# Substitutions in a minibinder against a RidA family protein

The target is a RidA family protein from Paraburkholderia.

Target sequence: MEQSMRYSALGSLTSPKTKQRDNNPTIRPKLRWLMMSGNAHLLSSKRISTSIEEQSENVWRSTIDALEKAGMTVHDIVKVTQYLKLEEHIPLYSAIRDKYLEGAMPASTLLVVPHLDPSSRLVDVEIIAAKDDLEFSTKQ

Starting binder sequence: GPKSTKEQVIEMLKELEKRLPSPPPDEPLQLRSPVESEDLDVIFEAIEAFFEYKKDNPDVRVVLIYFEDGYLWVELVQ

Computed backbone of the complex, before any changes:
């Protein structure tokens, strides 16, 4: 099986006009896309959460952790899709989300849906993030 | 006919899932597929494929997708 070595040289899907390349024209940016779906109801302790506060905190902490592992931040999020089981949870969920977003303004869709699987799930969050990565060129 | 980008990404996700130990490894898992173009339509099909696949396959939760050297790469991030 060809499990190939990964090269540092990159082809680019798109090159939005970007300031990241002004200082190092010899390095082509690496555009990376992260997709994530959360498990708000399953805490790291393996305990099942039944609280919207706990689930909202859990899903957003998990999102931050995944972004960091991928070398991204919340400001690299381009789309957030959010499903809530109960309309009455929107104010508390939204306050927690906004705390974690730290002023980032991704495209945001929030729906109240009749069912989330499993039944203990009160919130489900899907994330798309993208970063034009120049880390190989600057190192600093 | 030839496999669509969506079909190819679903097959890559199935292969990545087979490699998951329990618990998941600390190192990223990667697979690649040759592509005919590196345009945004390929990425958007890959995004659709991920969210469609995960509906029935919850162990694949976070992926990183990018183009390199004429291949579409899918990495499992955990």
């Amino acid at each position: 099986m060809e499990q190939s070595m990964r090269y540092s040289a990159l082809g680019s899907l798109t090159s939005p006009k970007t300031k990241q390349r002004d200082n190092n024209p010899t390095i082509r940016p690496k555009l990376r896309w992260l997709m994530m779906s959360g498990n708000a109801h399953l805490l790291s302790s393996k305990r099942i959460s039944t609280s919207i506060e706990e689930q909202s905190e859990n899903v957003w902490r998990s999102t931050i952790d995944a972004l960091e592992k991928a070398g991204m931040t919340v400001h690299d999020i381009v789309k957030v899709t959010q499903y809530l089981k109960l309309e009455e949870h929107i104010p508390l969920y939204s306050a927690i989300r906004d705390k974690y977003l730290e002023g980032a303004m991704p495209a945001s869709t929030l729906l109240v849906v009749p069912h989330l699987d499993p039944s203990s799930r009160l919130v489900d969050v899907e994330i798309i993030a993208a970063k034009d990565d120049l880390e190989f060129s600057t190192k600093q | 006919g030839p496999k669509s980008t969506k079909e190819q990404v679903i097959e890559m996700l199935k292969e990545l899932e087979k490699r998951l130990p329990s618990p998941p490894p600390d190192e990223p898992l990667q697979l690649r597929s040759p592509v005919e173009s590196e345009d945004l339509d390929v990425i958007f099909e890959a995004i659709e494929a991920f969210f469609e696949y995960k509906k029935d396959n919850p162990d694949v939760r976070v992926v990183l997708i990018y183009f390199e050297d004429g291949y579409l790469w899918v990495e499992l991030v955990q």

All structures and binding outcomes here come from computed models of the interface, not from measurement.

## Candidate 1: K3L and L76I

Binder Lys3, in a loop, and Leu76, in strand 3, have no consistent target contact. With K3L and L76I, predicted affinity increases greatly, and this candidate becomes the running best. The binder shifts on the target, but neither new residue forms a lasting contact, so the contacts do not explain the gain.

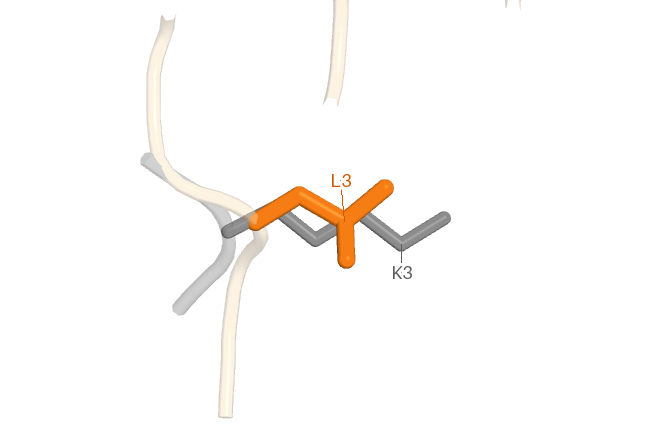
K3L, with the old binder laid onto the new pose, the old side chain gray and the new one orange; target residues, blue in close-ups, are too distant to appear. Dashes in these pictures mark polar contacts in a single prediction; the text goes by what most predictions agree on, which may be fewer bonds.

## Candidate 2: V62L

V62L lengthens a strand 2 side chain that rests against target Leu34, Met36 and Ala66. Predicted affinity decreases sharply, and Val62 stays. The variant cannot be placed reliably on the target. Leucine is also hydrophobic, so the difference may lie in valine's β-branched shape, which suits a strand and may fit this patch better.

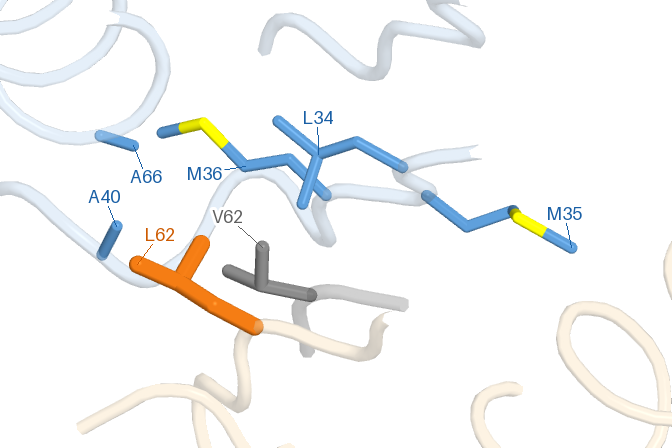
V62L among target Leu34, Met35, Met36, Ala40 and Ala66.

## Candidate 3: I43Y and E68R

In the running best, Ile43 of helix 2 lies against target Trp33, and Glu68 of strand 2 forms a salt bridge with target Lys30. Combining I43Y and E68R brings a large decrease in predicted affinity, and both are dropped. No dependable binding mode emerges. Tyrosine could crowd the tryptophan, and arginine could repel the lysine, but the effects are not separated.

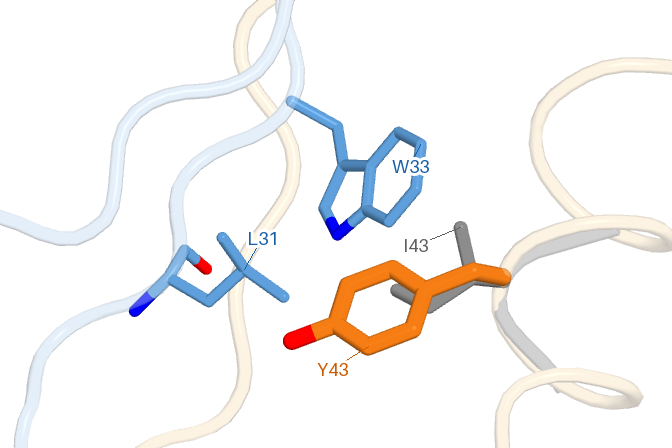
I43Y laid onto the earlier pose, beside target Leu31 and Trp33.

## Candidate 4: F67P

Binder Phe67, in strand 2, only grazes target Leu31. Predicted affinity decreases steeply with F67P, leaving the running best unchanged. The binder's placement becomes uncertain. Since little direct contact is at stake, the likelier cause is proline itself, which lacks an amide hydrogen and tends to distort strands.

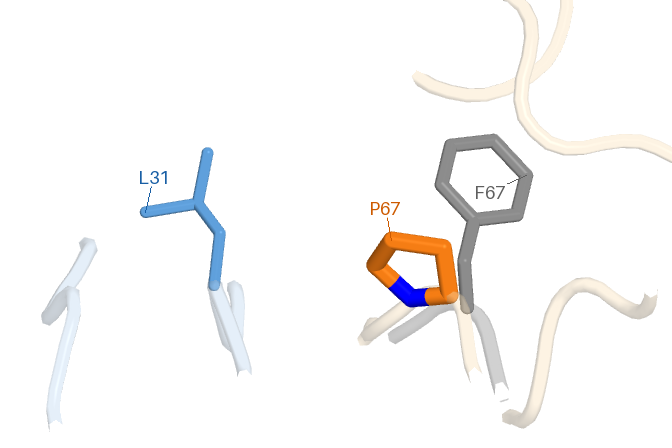
F67P laid onto the earlier pose, near target Leu31.

## Candidate 5: V62L and E68Q

V62L again alters the valine facing target Leu34, Met36 and Ala66, while E68Q neutralizes the salt-bridge partner of target Lys30. The pair greatly decreases predicted affinity and is not kept. The models give no trustworthy arrangement of the complex. V62L does this alone, so the result says little about binder Gln68.

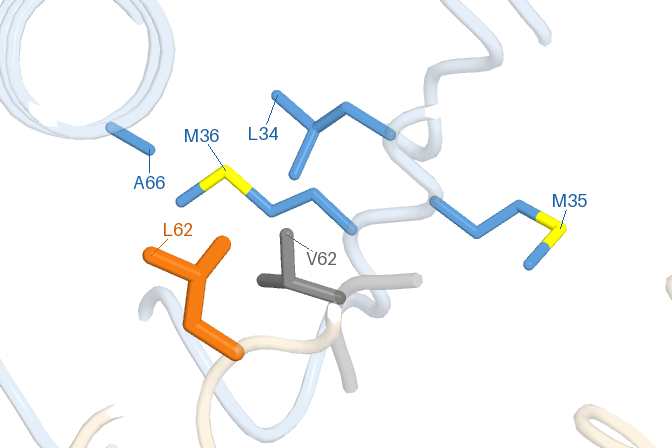
V62L with target Leu34, Met35, Met36 and Ala66.

## Candidate 6: R61T and V62W

Binder loop residue Arg61 pairs its backbone with that of target Ser37 and hydrogen bonds to target Asn39; binder Val62 sits on the adjacent hydrophobic patch. With R61T and V62W, predicted affinity decreases, and the running best stands.

Thr61 keeps the backbone bond and touches target Asn39 and Ala40. Trp62 retains valine's partners and reaches target Thr63, but the binder moves and its Asp69 loses a salt bridge to target Arg28. Accommodating the ring may cost contacts elsewhere. This pair fares less badly than V62L, so size alone does not explain the preference at position 62.

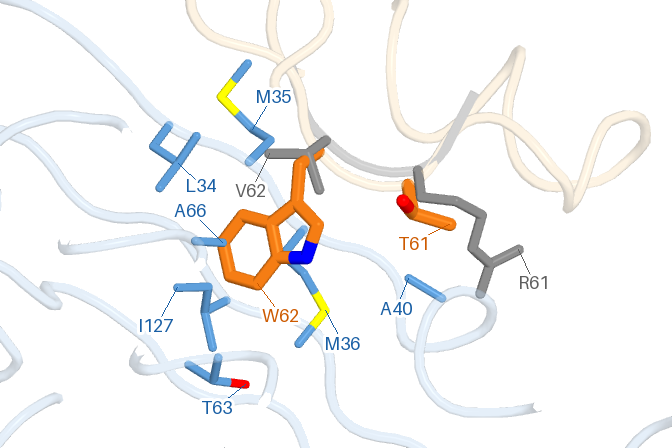
V62W and R61T with target residues including Leu34, Met36, Ala40, Thr63 and Ala66.

## Candidate 7: K54R and Y71R

Binder Lys54, in helix 2, touches target Ser37 and forms a salt bridge with target Glu126, whereas binder Tyr71, in strand 3, has no regular partner. K54R with Y71R decreases predicted affinity, and neither is retained.

Arg54 adds a hydrogen bond to target Ser37 and a salt bridge to target Asp124, but lies near the positive charge of target Arg121. The pose changes, and binder Asp69 parts from target Arg28. These costs may outweigh the new bonds, although Y71R could also contribute.

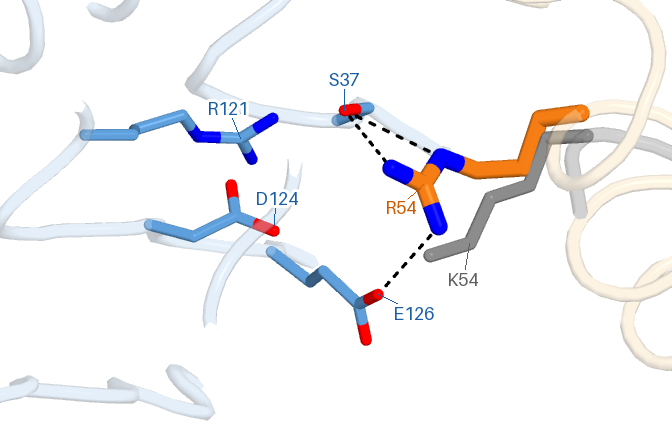
K54R near target Ser37, Arg121, Asp124 and Glu126, with the old binder laid onto the new pose.

## Candidate 8: V63W and L64M

In binder strand 2, Val63 meets target Met35 through both backbone hydrogen bonding and packing, and Leu64 touches target Leu34. A large decrease in predicted affinity follows V63W and L64M, so both are set aside. The complex is no longer modelled with confidence. A bulky tryptophan might prevent the paired backbones from approaching, though the methionine's share is unknown.

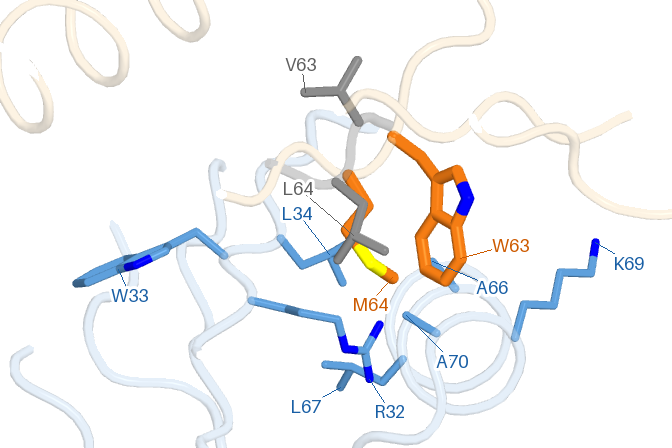
V63W and L64M laid onto the earlier pose, near target residues including Arg32, Trp33, Leu34 and Ala70.

## Candidate 9: E38D and I43R

E38D shortens a binder loop residue without a stable target contact, and I43R replaces the isoleucine lying against target Trp33. Predicted affinity decreases markedly, and the candidate is discarded. No reliable pose is found. A long, charged arginine is plausibly a poor replacement for compact hydrophobic packing, but the loop change may matter too.

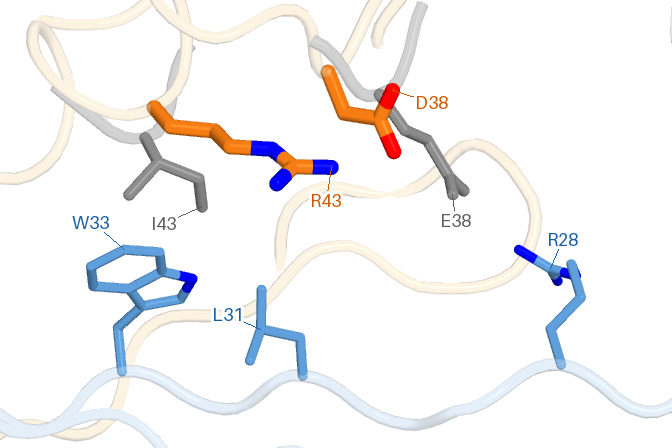
I43R and E38D laid onto the earlier pose, with target Arg28, Leu31 and Trp33.

## Candidate 10: I43F and Y71E

I43F puts an aromatic ring where isoleucine meets target Trp33, and Y71E adds a charge at a strand 3 position with no persistent target contact. The result is a steep decrease in predicted affinity, and neither carries forward. Where the binder sits is uncertain. If position 43 is responsible, hydrophobicity alone is insufficient there and shape also counts.

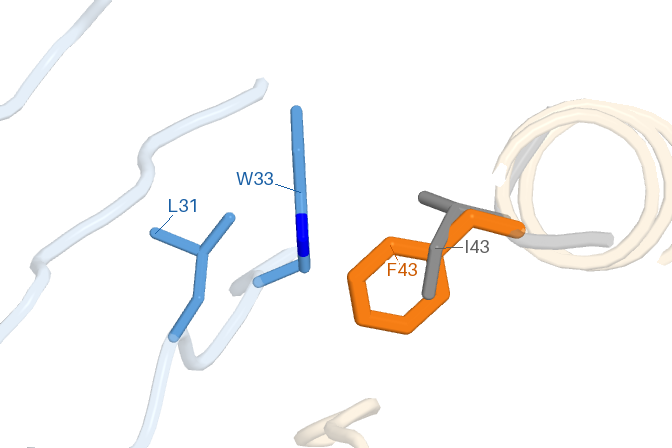
I43F laid onto the earlier pose, next to target Leu31 and Trp33.

## Candidate 11: E36L

Binder Glu36 lies in a loop and does not consistently touch the target. E36L decreases predicted affinity greatly, so the glutamate remains. The variant has no well-defined position on the target, which the contacts do not explain. An effect on the binder's own loop conformation is possible.

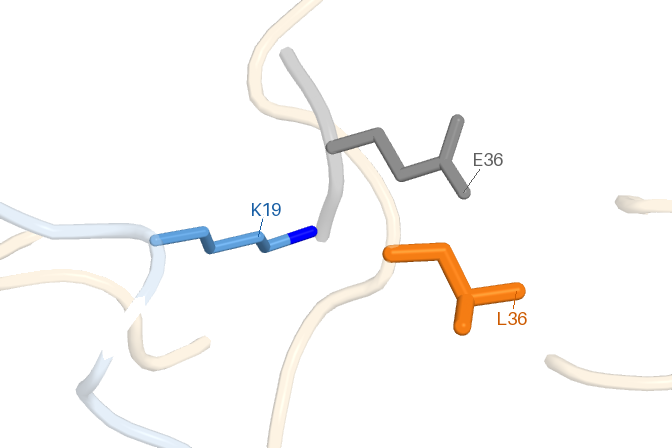
E36L laid onto the earlier pose, with target Lys19.

## Candidate 12: I65V and Y66W

In binder strand 2, Ile65 pairs with the backbone of target Trp33 and touches target Met35, while Tyr66 rests on target Arg32. With I65V and Y66W, predicted affinity increases strongly, and both enter the running best.

The binder shifts, and Val65 keeps the earlier contacts while also packing against target Trp33. Trp66 stays on target Arg32. The smaller valine may let the strands settle together, and the indole offers arginine a broader surface, but neither can be credited alone.

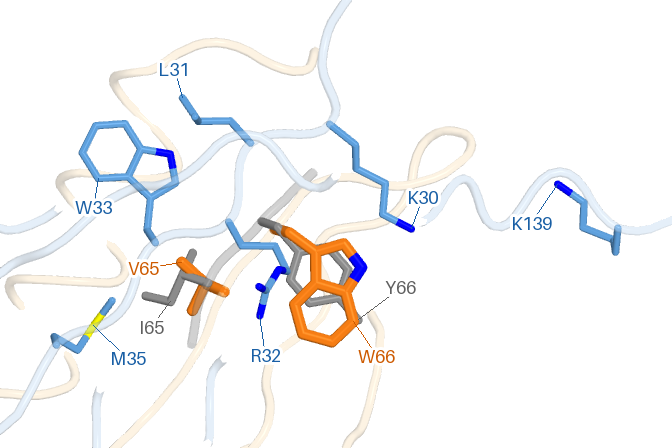
I65V and Y66W with target residues including Arg32, Trp33 and Met35.

## Candidate 13: R61N and L64V

Binder Arg61 now contacts the target through its backbone bond to Ser37, and binder Leu64 lies against target Arg32 and Leu34. R61N and L64V together increase predicted affinity, giving a new running best.

Both new residues preserve these contacts, and Asn61 also touches target Ala40, although binder Val65 loses its packing against target Trp33. Valine's preference for strands may help hold the binding edge in shape.

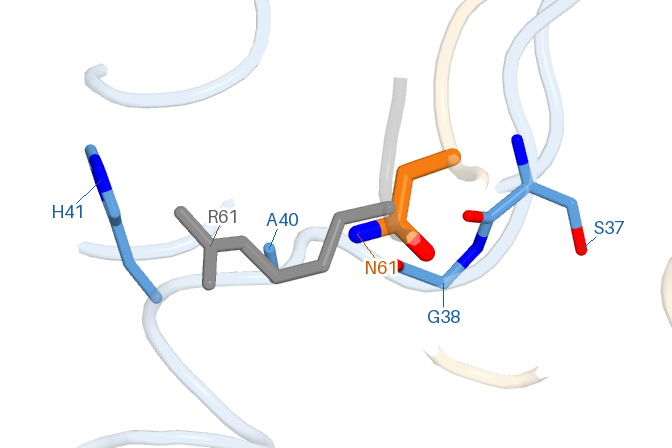
R61N beside target Ser37, Gly38, Ala40 and His41.

## Candidate 14: P23A

Binder Pro23 is a loop residue with no sustained target contact. Predicted affinity increases with P23A, which joins the running best.

Ala23 makes no regular contact either, but the pose adjusts. Binder Lys54 gains hydrogen bonds to the target's Ser37 backbone and Asn39, and the backbone of binder Pro58 also bonds to Asn39, while binder Asn61 leaves target Ala40. The benefit appears indirect, perhaps arising from a less constrained loop.

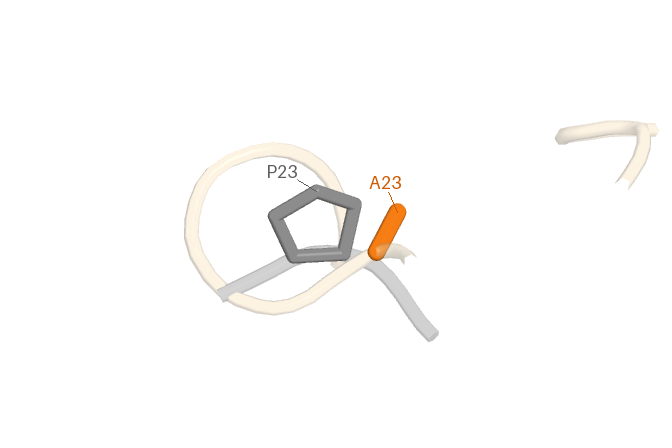
P23A, with no target residue near enough to be drawn.

## Candidate 15: V64L

V64L restores leucine where binder Val64 touches target Arg32 and Leu34. Predicted affinity decreases, and valine is kept. Leu64 holds on to target Leu34 but exchanges Arg32 for Ala70. Despite some added packing elsewhere, binder Lys54 loses its hydrogen bonds to target Ser37 and Asn39. This isolated reversal supports valine at position 64, possibly because it seats the strand in a way that permits those bonds.

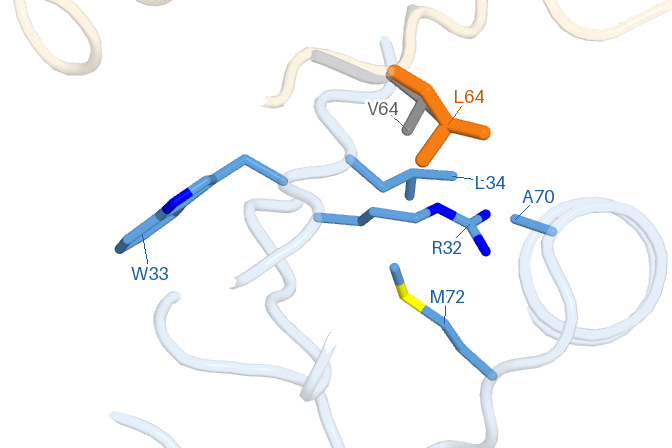
V64L near target residues including Arg32, Leu34 and Ala70, with the old binder laid onto the new pose.

## Candidate 16: V63F

Binder Val63 is backbone-paired with target Met35 and packs against it. V63F produces a large decrease in predicted affinity and is not adopted. Phe63 keeps both interactions, but the binder moves, and its Ile47, Phe50 and Phe51 lose contact with target Ile128, Met36 and Ser37, respectively. The ring probably displaces helix 2, consistent with the poor result of the candidate containing V63W.

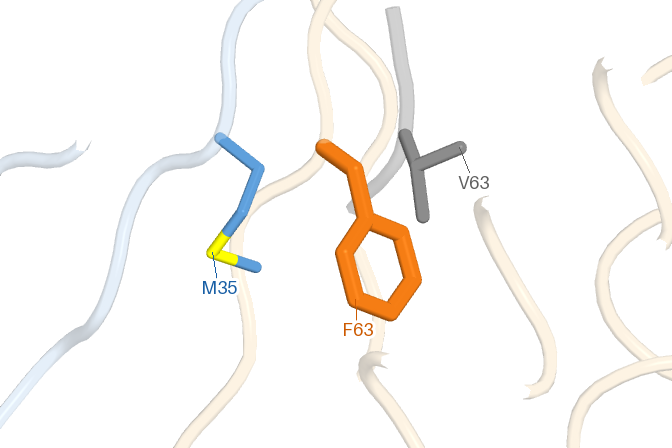
V63F against target Met35.

## Candidate 17: V62G and V65I

V62G removes the side chain facing target Leu34, Met36 and Ala66, and V65I enlarges the one currently touching target Trp33 and Met35. Predicted affinity decreases, so both valines stay.

Gly62 only brushes target Met35 and Met36, while Ile65 keeps valine's contacts. In the altered pose, binder Val77 reaches target Leu34 and Ala66, and binder Lys54 loses its bond to target Asn39. Lost packing at position 62 is a likely cost, perhaps partly offset by Val77.

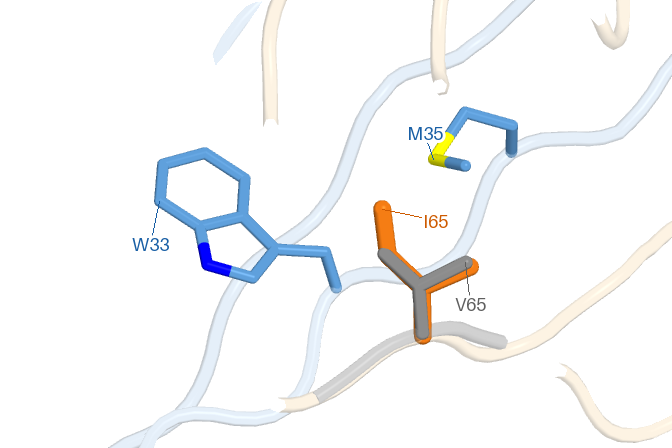
V65I with target Trp33 and Met35, the old binder laid onto the new pose.

## Candidate 18: V65I and Q78R

Binder Val65 engages target Trp33 and Met35, and the binder's terminal Gln78 makes a backbone hydrogen bond to target Lys69. V65I with Q78R decreases predicted affinity, and the running best is unchanged.

Ile65 preserves the local contacts, but Arg78 scarcely reaches the lysine. The binder shifts, breaking the hydrogen bonds from its Lys54 to target Ser37 and Asn39. Both candidates restoring Ile65 fare worse, which suggests a preference for valine without isolating it.

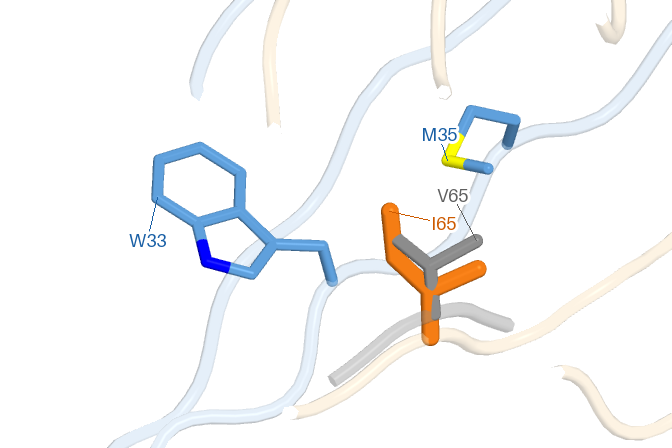
V65I beside target Trp33 and Met35.

## Candidate 19: I43L and V77M

Binder Ile43 rests against target Trp33, and binder loop residue Val77 against target Lys69. With I43L and V77M, predicted affinity decreases sharply, and neither is kept.

Leu43 still touches the tryptophan, and Met77 contacts target Lys69 and Ala70. However, the pose changes, separating binder Leu40 from target Trp33 and binder Ile47 from target Ile128. Altered branching at position 43 may unseat helix 2, or the longer methionine may tilt the binder.

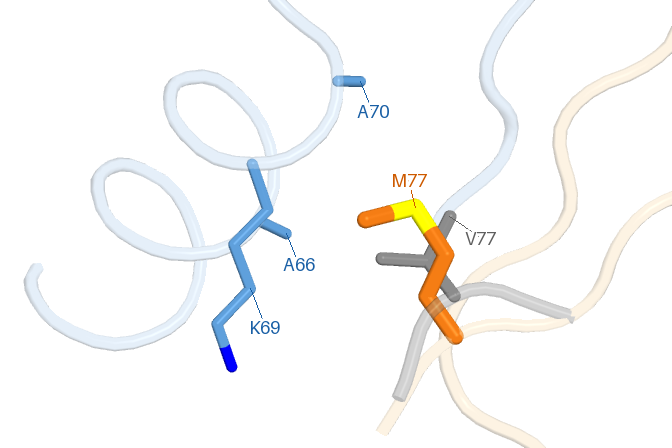
V77M near target Ala66, Lys69 and Ala70, with the old binder laid onto the new pose.

## K3L, P23A, R61N, L64V, I65V, Y66W and L76I combined

Candidate 14, which carries these substitutions, is the best design overall. Its predicted affinity is far higher than that of the start, and its interface is modelled with confidence.

Final binder sequence: GPLSTKEQVIEMLKELEKRLPSAPPDEPLQLRSPVESEDLDVIFEAIEAFFEYKKDNPDVNVVVVWFEDGYLWVEIVQ

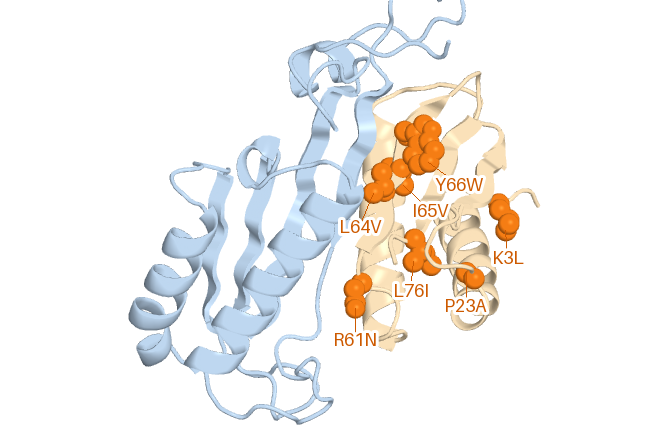
The whole final complex, with the target pale blue, the binder pale orange and side chains that differ from the start as orange spheres.

The predictions favor a binder that lays a strand alongside the target's, with binder Asn61, Val63 and Val65 bonding backbone to backbone with target Ser37, Met35 and Trp33. Compact, β-branched valines suit binder positions 62 to 65. Single substitutions support this at 62, 63 and 64, whereas Val65 and the aromatic Trp66, which covers target Arg32, are supported only in combination.

Binder helix 2 supplies further hydrophobic packing: Leu40 and Ile43 meet target Trp33, while Ile47, Phe50 and Phe51 gather around target Met35. Every candidate replacing Ile43 fares far worse, although each carries a second substitution. Polar contacts complete the modelled site, linking binder Lys54 to target Ser37 and Asn39, and the backbones of binder Pro58 and Gln78 to target Asn39 and Lys69, respectively.

The predictions disfavor larger side chains at binder positions 62 to 64, proline at 67, leucine at 36 and probably glycine at 62. They favor keeping the strand and helix seated together over adding local contacts that cost others elsewhere.